Interviewer: How does a small protein grip a surface where greasy side chains sit among charges? The target is an amidohydrolase-related domain-containing protein from the Terrabacteria group, and the binder is a 69-residue minibinder.

Target sequence: MIFDIHSHIKRDYKNQEKLEEDLLADMKKNNISLRVVSTLEGKSIREQNDYISDFASRHPQELVGCAVINPKEFDSVEETKRALGLPGIRMLEFNSLEHGYYPDSCANINEILEIAEAKSVPVKVFVGLGARAIPQQWAAHTGKYPEIKFVFLHMGCFDYGYGCVDLALNNNNIYVETSNQYEVQILKKAFTKLDKGKIVFGSSYPERITKCSIDVFDMFHLDKDYLEGILSGSFESILAQKQ

Starting binder: MTDKERREILVEYIQGWARANPDLSKEYQKYKGKIGLSRSDYAEAFTVEELKKILKDNGVFSSEKIDRI

Designer: It has to cover nonpolar surface while leaving polar groups with partners or water. The target offers V184, C212, V216 and M219 on helices, alongside K211, D215 and D218, while its loops mix F158, Y182 and I209 with E183, E207 and R208. Every structure and outcome here is computed, so statements about binding describe the quality of a predicted interface, with no experiment behind them.

Interviewer: Each variant is compared with the template, meaning the best design so far. Does R19A/F61D do anything to binding?

Designer: Yes, it is predicted to weaken it. In the template, binder loop residue R19 lies against target F158 and hydrogen-bonds to the N180 backbone, while binder F61, also in a loop, rests on target M219. The variant has no reliable pose. Losing arginine's reach or putting a charge beside methionine could each be responsible.

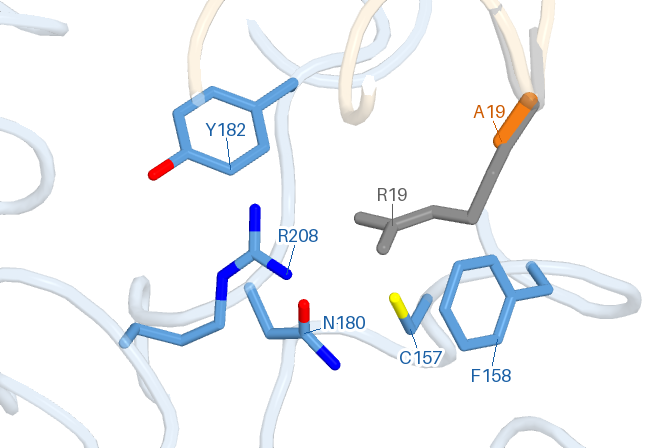
R19A near target F158, N180 and Y182, with the old side chain gray, the new one orange and target residues blue. Dashes in these pictures mark polar contacts in a single prediction; the text goes by what most predictions agree on, which may be fewer bonds.

Interviewer: Is A18S a favourable change?

Designer: It is neutral in the prediction, so the template stays. Neither alanine nor serine at this loop position keeps hold of the target, although binder K65 gains a salt bridge to target D218.

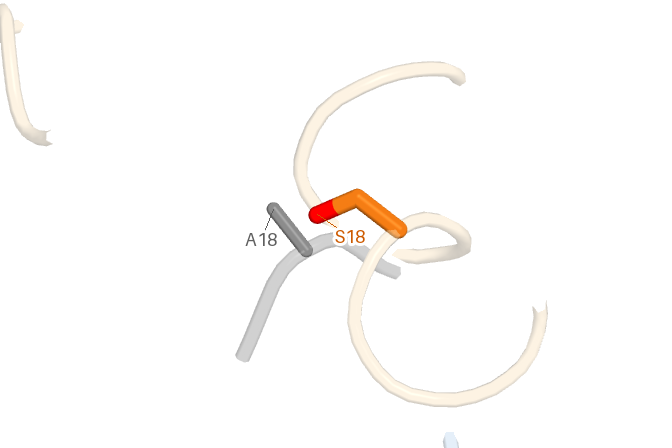
A18S, with no target residue close enough to be drawn.

Interviewer: Gain, loss or no change from E12K?

Designer: A predicted loss. E12, on the binder's first helix, nestles among target Y182, R208, I209 and C212. It forms a salt bridge with R208 and hydrogen bonds with Y182 and the I209 backbone. Lysine reverses the charge and cannot accept hydrogen bonds, which may be why the variant cannot be placed with confidence.

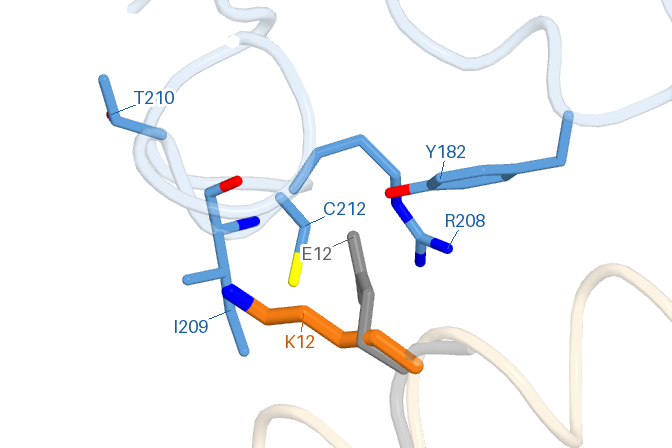
E12K laid onto the template's pose, beside target Y182, R208, I209 and C212.

Interviewer: Does the E12I/G16L variant bind less well than the template?

Designer: Yes, less well, as modelled, and its position is uncertain. Isoleucine cannot supply E12's polar bonds, and leucine adds bulk further along the helix, where G16 only grazes target Y182. Either mutation could do the damage.

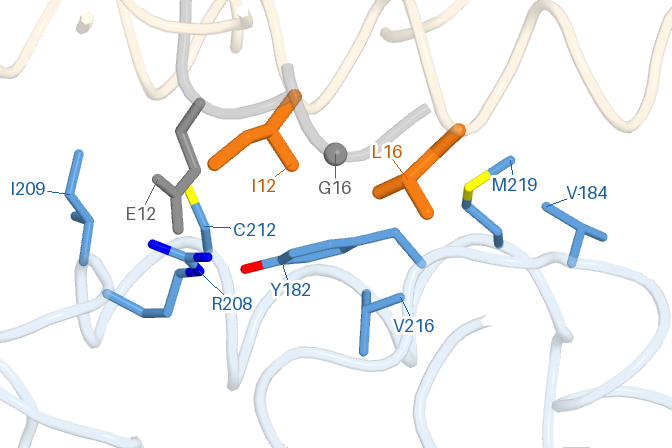
E12I/G16L with target Y182, V184, R208, I209 and C212.

Interviewer: Would E8D/E12R make the binder worse or better?

Designer: Worse, by prediction, again without a dependable pose. Binder E8, on the same helix, only brushes target I209. I suspect the arginine more, since it puts a positive charge opposite target R208, but the pair doesn't separate the effects.

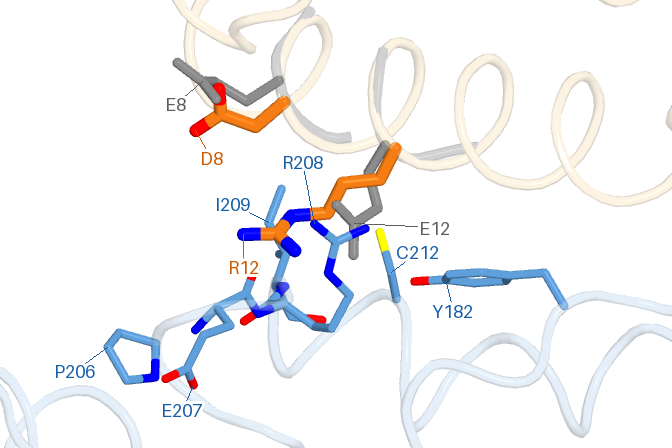
E8D/E12R laid onto the template's pose, near target Y182, E207, R208 and I209.

Interviewer: What is your verdict on W17N: a help, a hindrance or neither?

Designer: A predicted help, and W17N enters the template. The loop tryptophan lies across target Y182, E183, V184 and M219, whereas asparagine hydrogen-bonds to the backbone of Y182 and V184. Binder Y13 now reaches target V216 and binder F61 reaches V184, although E12 loses its hydrogen bonds and its packing against I209. A small amide plausibly satisfies exposed backbone while making room for its neighbours.

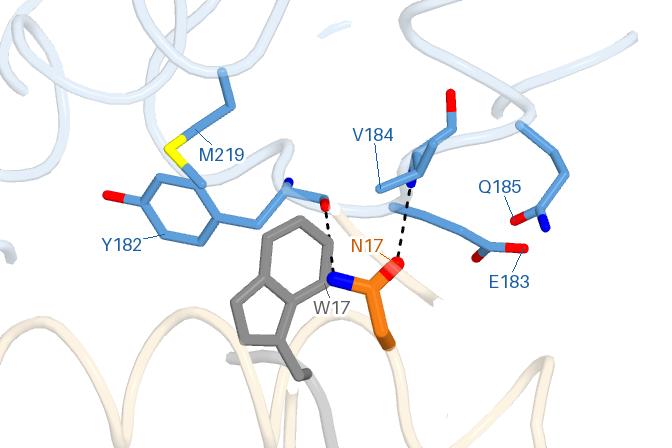
W17N beside target Y182, E183, V184 and M219.

Interviewer: Does I9L/R39P affect binding at all?

Designer: Yes, it greatly weakens predicted binding, leaving no trustworthy pose. I9, on the first helix, sits against target K211 and C212, while R39, on the third, lies near the like charge of target R208. Proline may disrupt its helix, or leucine's different branching may fit poorly.

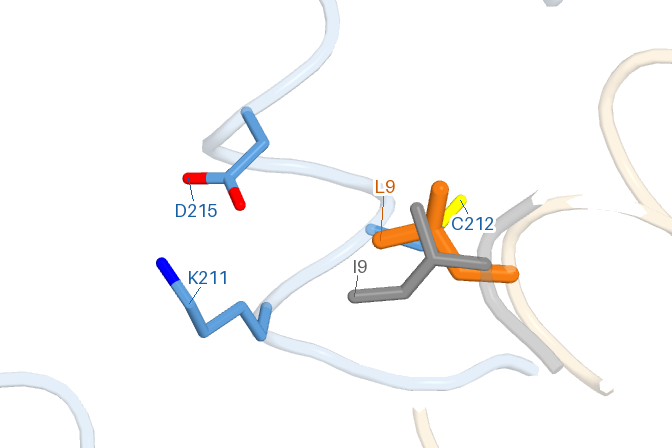
I9L near target K211, C212 and D215.

Interviewer: Would you call A18S/Y31K favourable?

Designer: Yes, strongly favourable in the prediction, and both mutations join the template. Where alanine has no lasting contact, S18 touches target F158 and hydrogen-bonds to E183 through both backbone and side chain. Binder E12 recovers its lost contacts, while N17 gives up its bonds to target backbone and Y13 its bond to V216. Position 31, on the second helix, stays off the target either way. Serine looks like the contributor, but alone it is neutral in the starting design, so it may depend on N17, K31 or both.

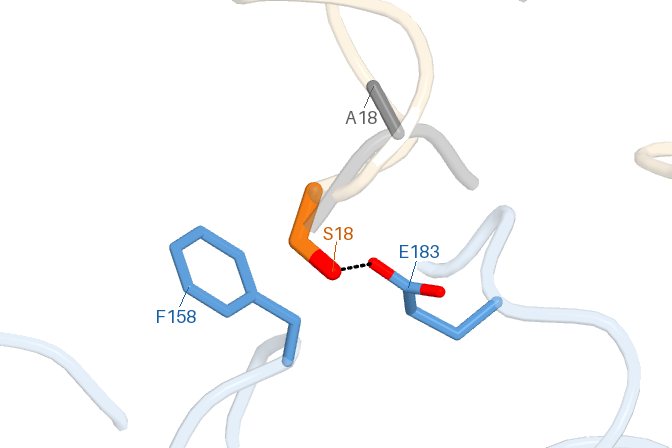
A18S beside target F158 and E183.

Interviewer: Is E5D/G16A a gain, a loss or no change?

Designer: A large computed loss. On the first helix, E5 has only a glancing contact with target K29, and the shorter aspartate has nothing steady. A16 presses on target Y182, which glycine merely skims. Elsewhere, binder Y13 loses its hydrogen bond to the C212 backbone, and F61 and I69 leave target V216 and M219, respectively. The added methyl may wedge the helix away, though E5D could share the blame.

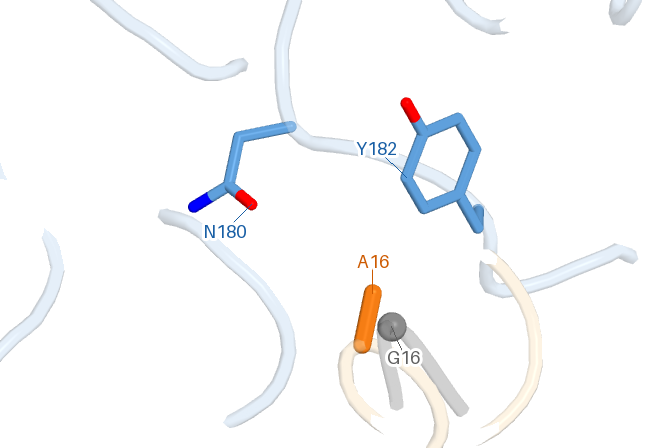
G16A near target N180 and Y182.

Interviewer: Does I9F bind less well than the template?

Designer: Yes, it is expected to. Phenylalanine keeps isoleucine's contacts with target K211 and C212 and adds I209, but binder M1 comes off K211. The ring may be too bulky here, even though it touches more of the target.

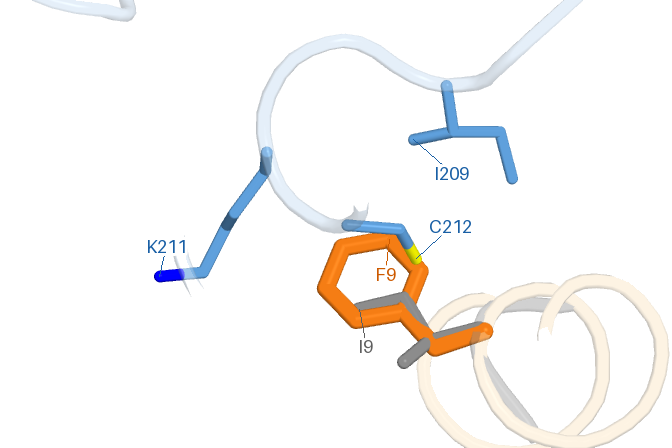
I9F beside target I209, K211 and C212.

Interviewer: Hypothetically, is binding worse or better with E12V?

Designer: Far worse, as predicted. Valine still touches target Y182 and C212, but glutamate's salt bridge and hydrogen bonds disappear. Binder S18 also loses F158 and its backbone bond to E183. Y13 and N17 regain bonds to target backbone, apparently too little to replace the carboxylate.

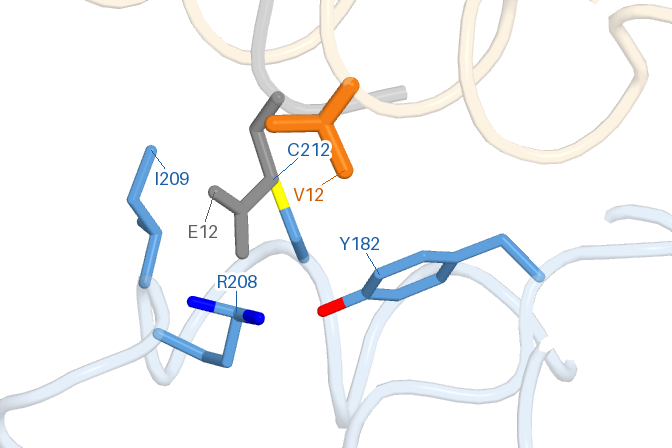
E12V among target Y182, R208, I209 and C212.

Interviewer: Is L55A/K65F a help, a hindrance or neither?

Designer: A help in the model, and both are carried forward. K65, on the binder's fifth helix, touches target M219 and hydrogen-bonds to the D218 backbone. Phenylalanine instead spreads over D215, V216, D218 and M219, while binder F61 leaves V216 and I69 leaves M219. Binder N17 trades a bond to E183 for one to the Y182 backbone. A ring plausibly covers this partly nonpolar patch better. Position 55, on the fourth helix, has no stable contact before or after, but an indirect contribution remains possible.

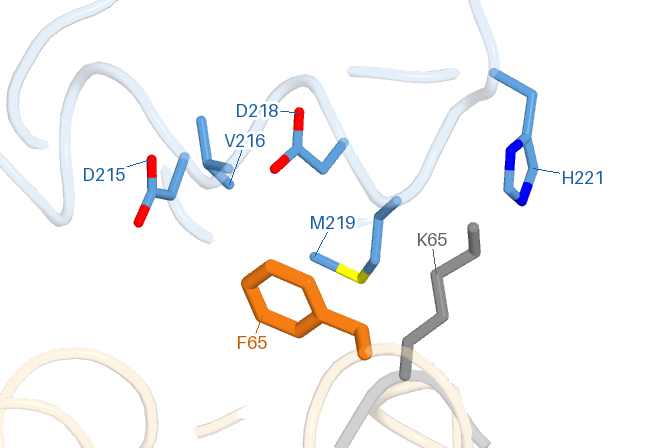
K65F beside target D215, V216, D218 and M219.

Interviewer: Does S18G/R39E do anything to binding?

Designer: Not really, it is predicted to be neutral and isn't kept. Glycine retains the backbone bond to target E183 but loses serine's side-chain bond and the contact with F158. E39 swaps arginine's hydrogen bond to the target E207 backbone for a salt bridge with R208, removing a like-charge pairing. A loss and a gain may cancel, or both may be small.

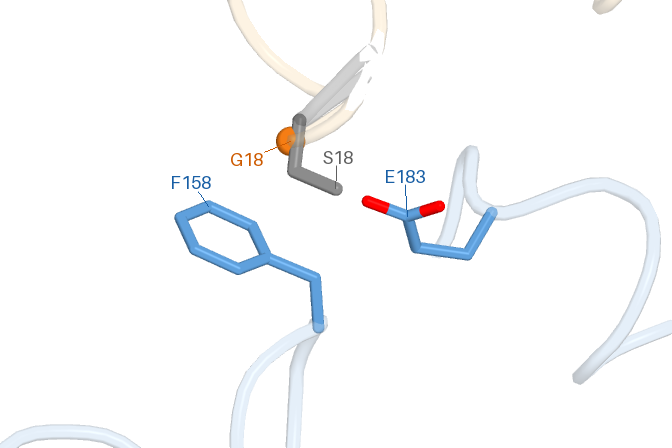
S18G near target F158 and E183.

Interviewer: Is N17F favourable?

Designer: No, the prediction is unfavourable. The ring leans on target E183 but cannot make asparagine's hydrogen bond to the Y182 backbone. Binder Y13 and F65 both lose target V216. Binder F61 picks it up and E5 pairs with target K29, seemingly without making up the difference.

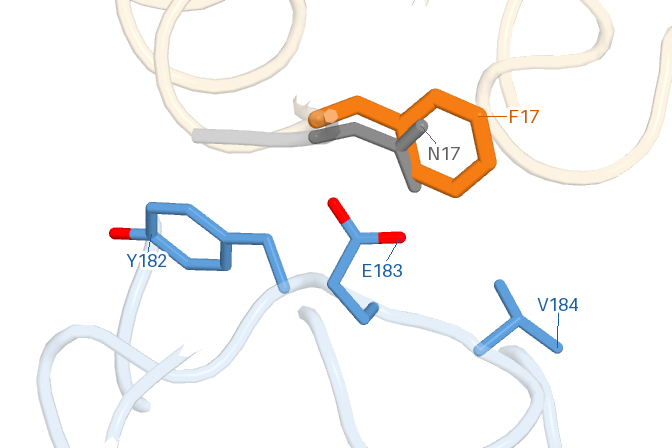
N17F beside target Y182, E183 and V184.

Interviewer: Gain, loss or no change from N17A?

Designer: A modelled loss. Alanine scarcely reaches target E183, the bond to Y182 is gone, and binder Y13 and F65 again let go of V216. Since alanine, phenylalanine and tryptophan all trail asparagine, I infer that hydrogen bonding matters here and smallness alone is insufficient.

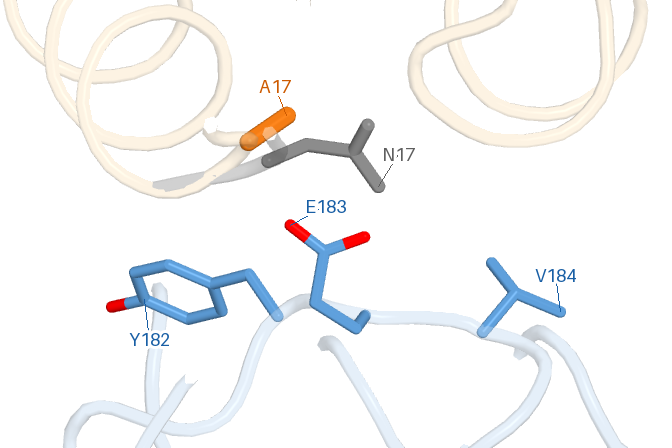
N17A beside target Y182, E183 and V184.

Interviewer: Does G16H/F65Y bind less well than the template?

Designer: Yes, far less well, by prediction. Where glycine hardly meets the target, histidine lies against Y182 and R208 and hydrogen-bonds to R208. Tyrosine keeps only M219 from phenylalanine's patch. Binder M1 loses K211, and Y13 loses V216 and its bond to C212. Crowding at 16 or the cost of burying a hydroxyl at 65 could each explain it.

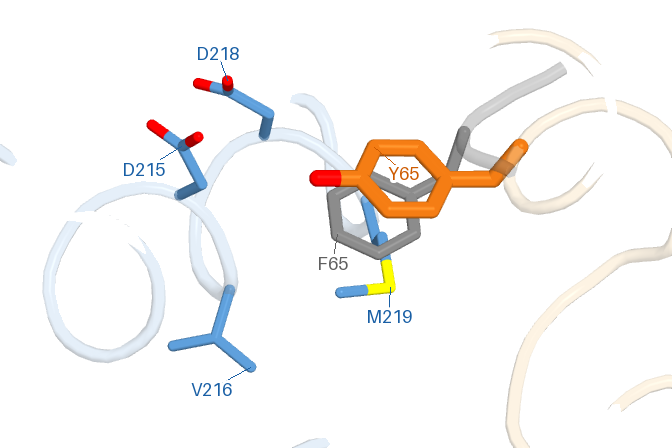
F65Y near target D215, V216, D218 and M219.

Interviewer: Would R39F make binding worse or better?

Designer: Neither, as computed, so the template stays. Phenylalanine rests on target I209, giving up arginine's bond to the E207 backbone along with its like charge near R208. Binder E5 also gains a salt bridge to target K29. Position 39 seems to tolerate quite different chemistry.

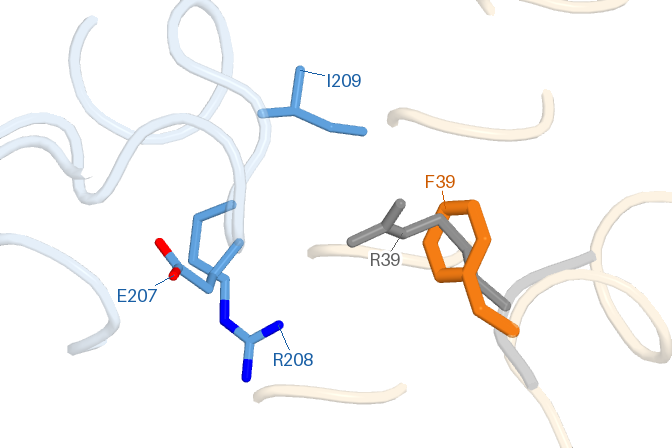
R39F beside target E207, R208 and I209.

Interviewer: Which design is best overall?

Designer: The one carrying W17N/A18S/Y31K/L55A/K65F. It is predicted to bind far better than the start, with a confidently modelled interface.

Final binder: MTDKERREILVEYIQGNSRANPDLSKEYQKKKGKIGLSRSDYAEAFTVEELKKIAKDNGVFSSEFIDRI

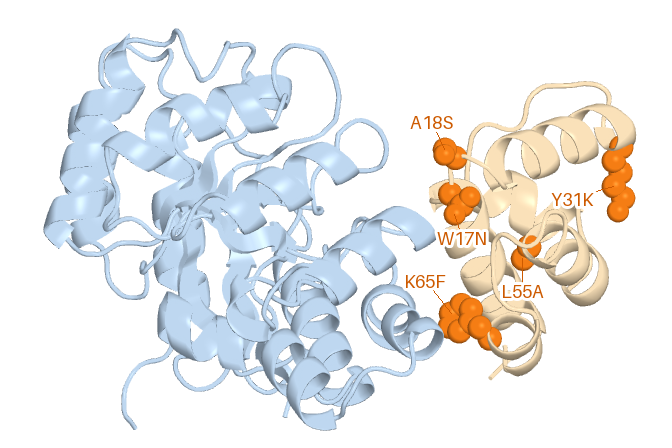
The whole final complex, with the target pale blue, the binder pale orange and side chains that differ from the start as orange spheres.

Interviewer: What does this target want from a binder?

Designer: Most clearly, the predictions favour glutamate at binder position 12, pairing with target R208 and hydrogen-bonding to Y182 and the I209 backbone. On the same helix, I9 fits against target K211 and C212, and Y13, which is never varied, covers Y182, C212 and V216. In the following loop they favour small polar residues: asparagine at 17 for the Y182 backbone and, less certainly, serine at 18 for E183 and F158. Binder F61 and F65 cover the nonpolar surface around target V184, V216 and M219, though the evidence for both comes from paired mutations.

The predictions disfavour a positive or nonpolar residue at 12, phenylalanine at 9, and a ring or alanine at 17. Variants that enlarge G16 or carry proline at 39, aspartate at 61 or tyrosine at 65 also fare worse, each alongside another mutation. Several poorer variants gain a contact locally while shedding others, so judge a side chain by what happens across the whole interface.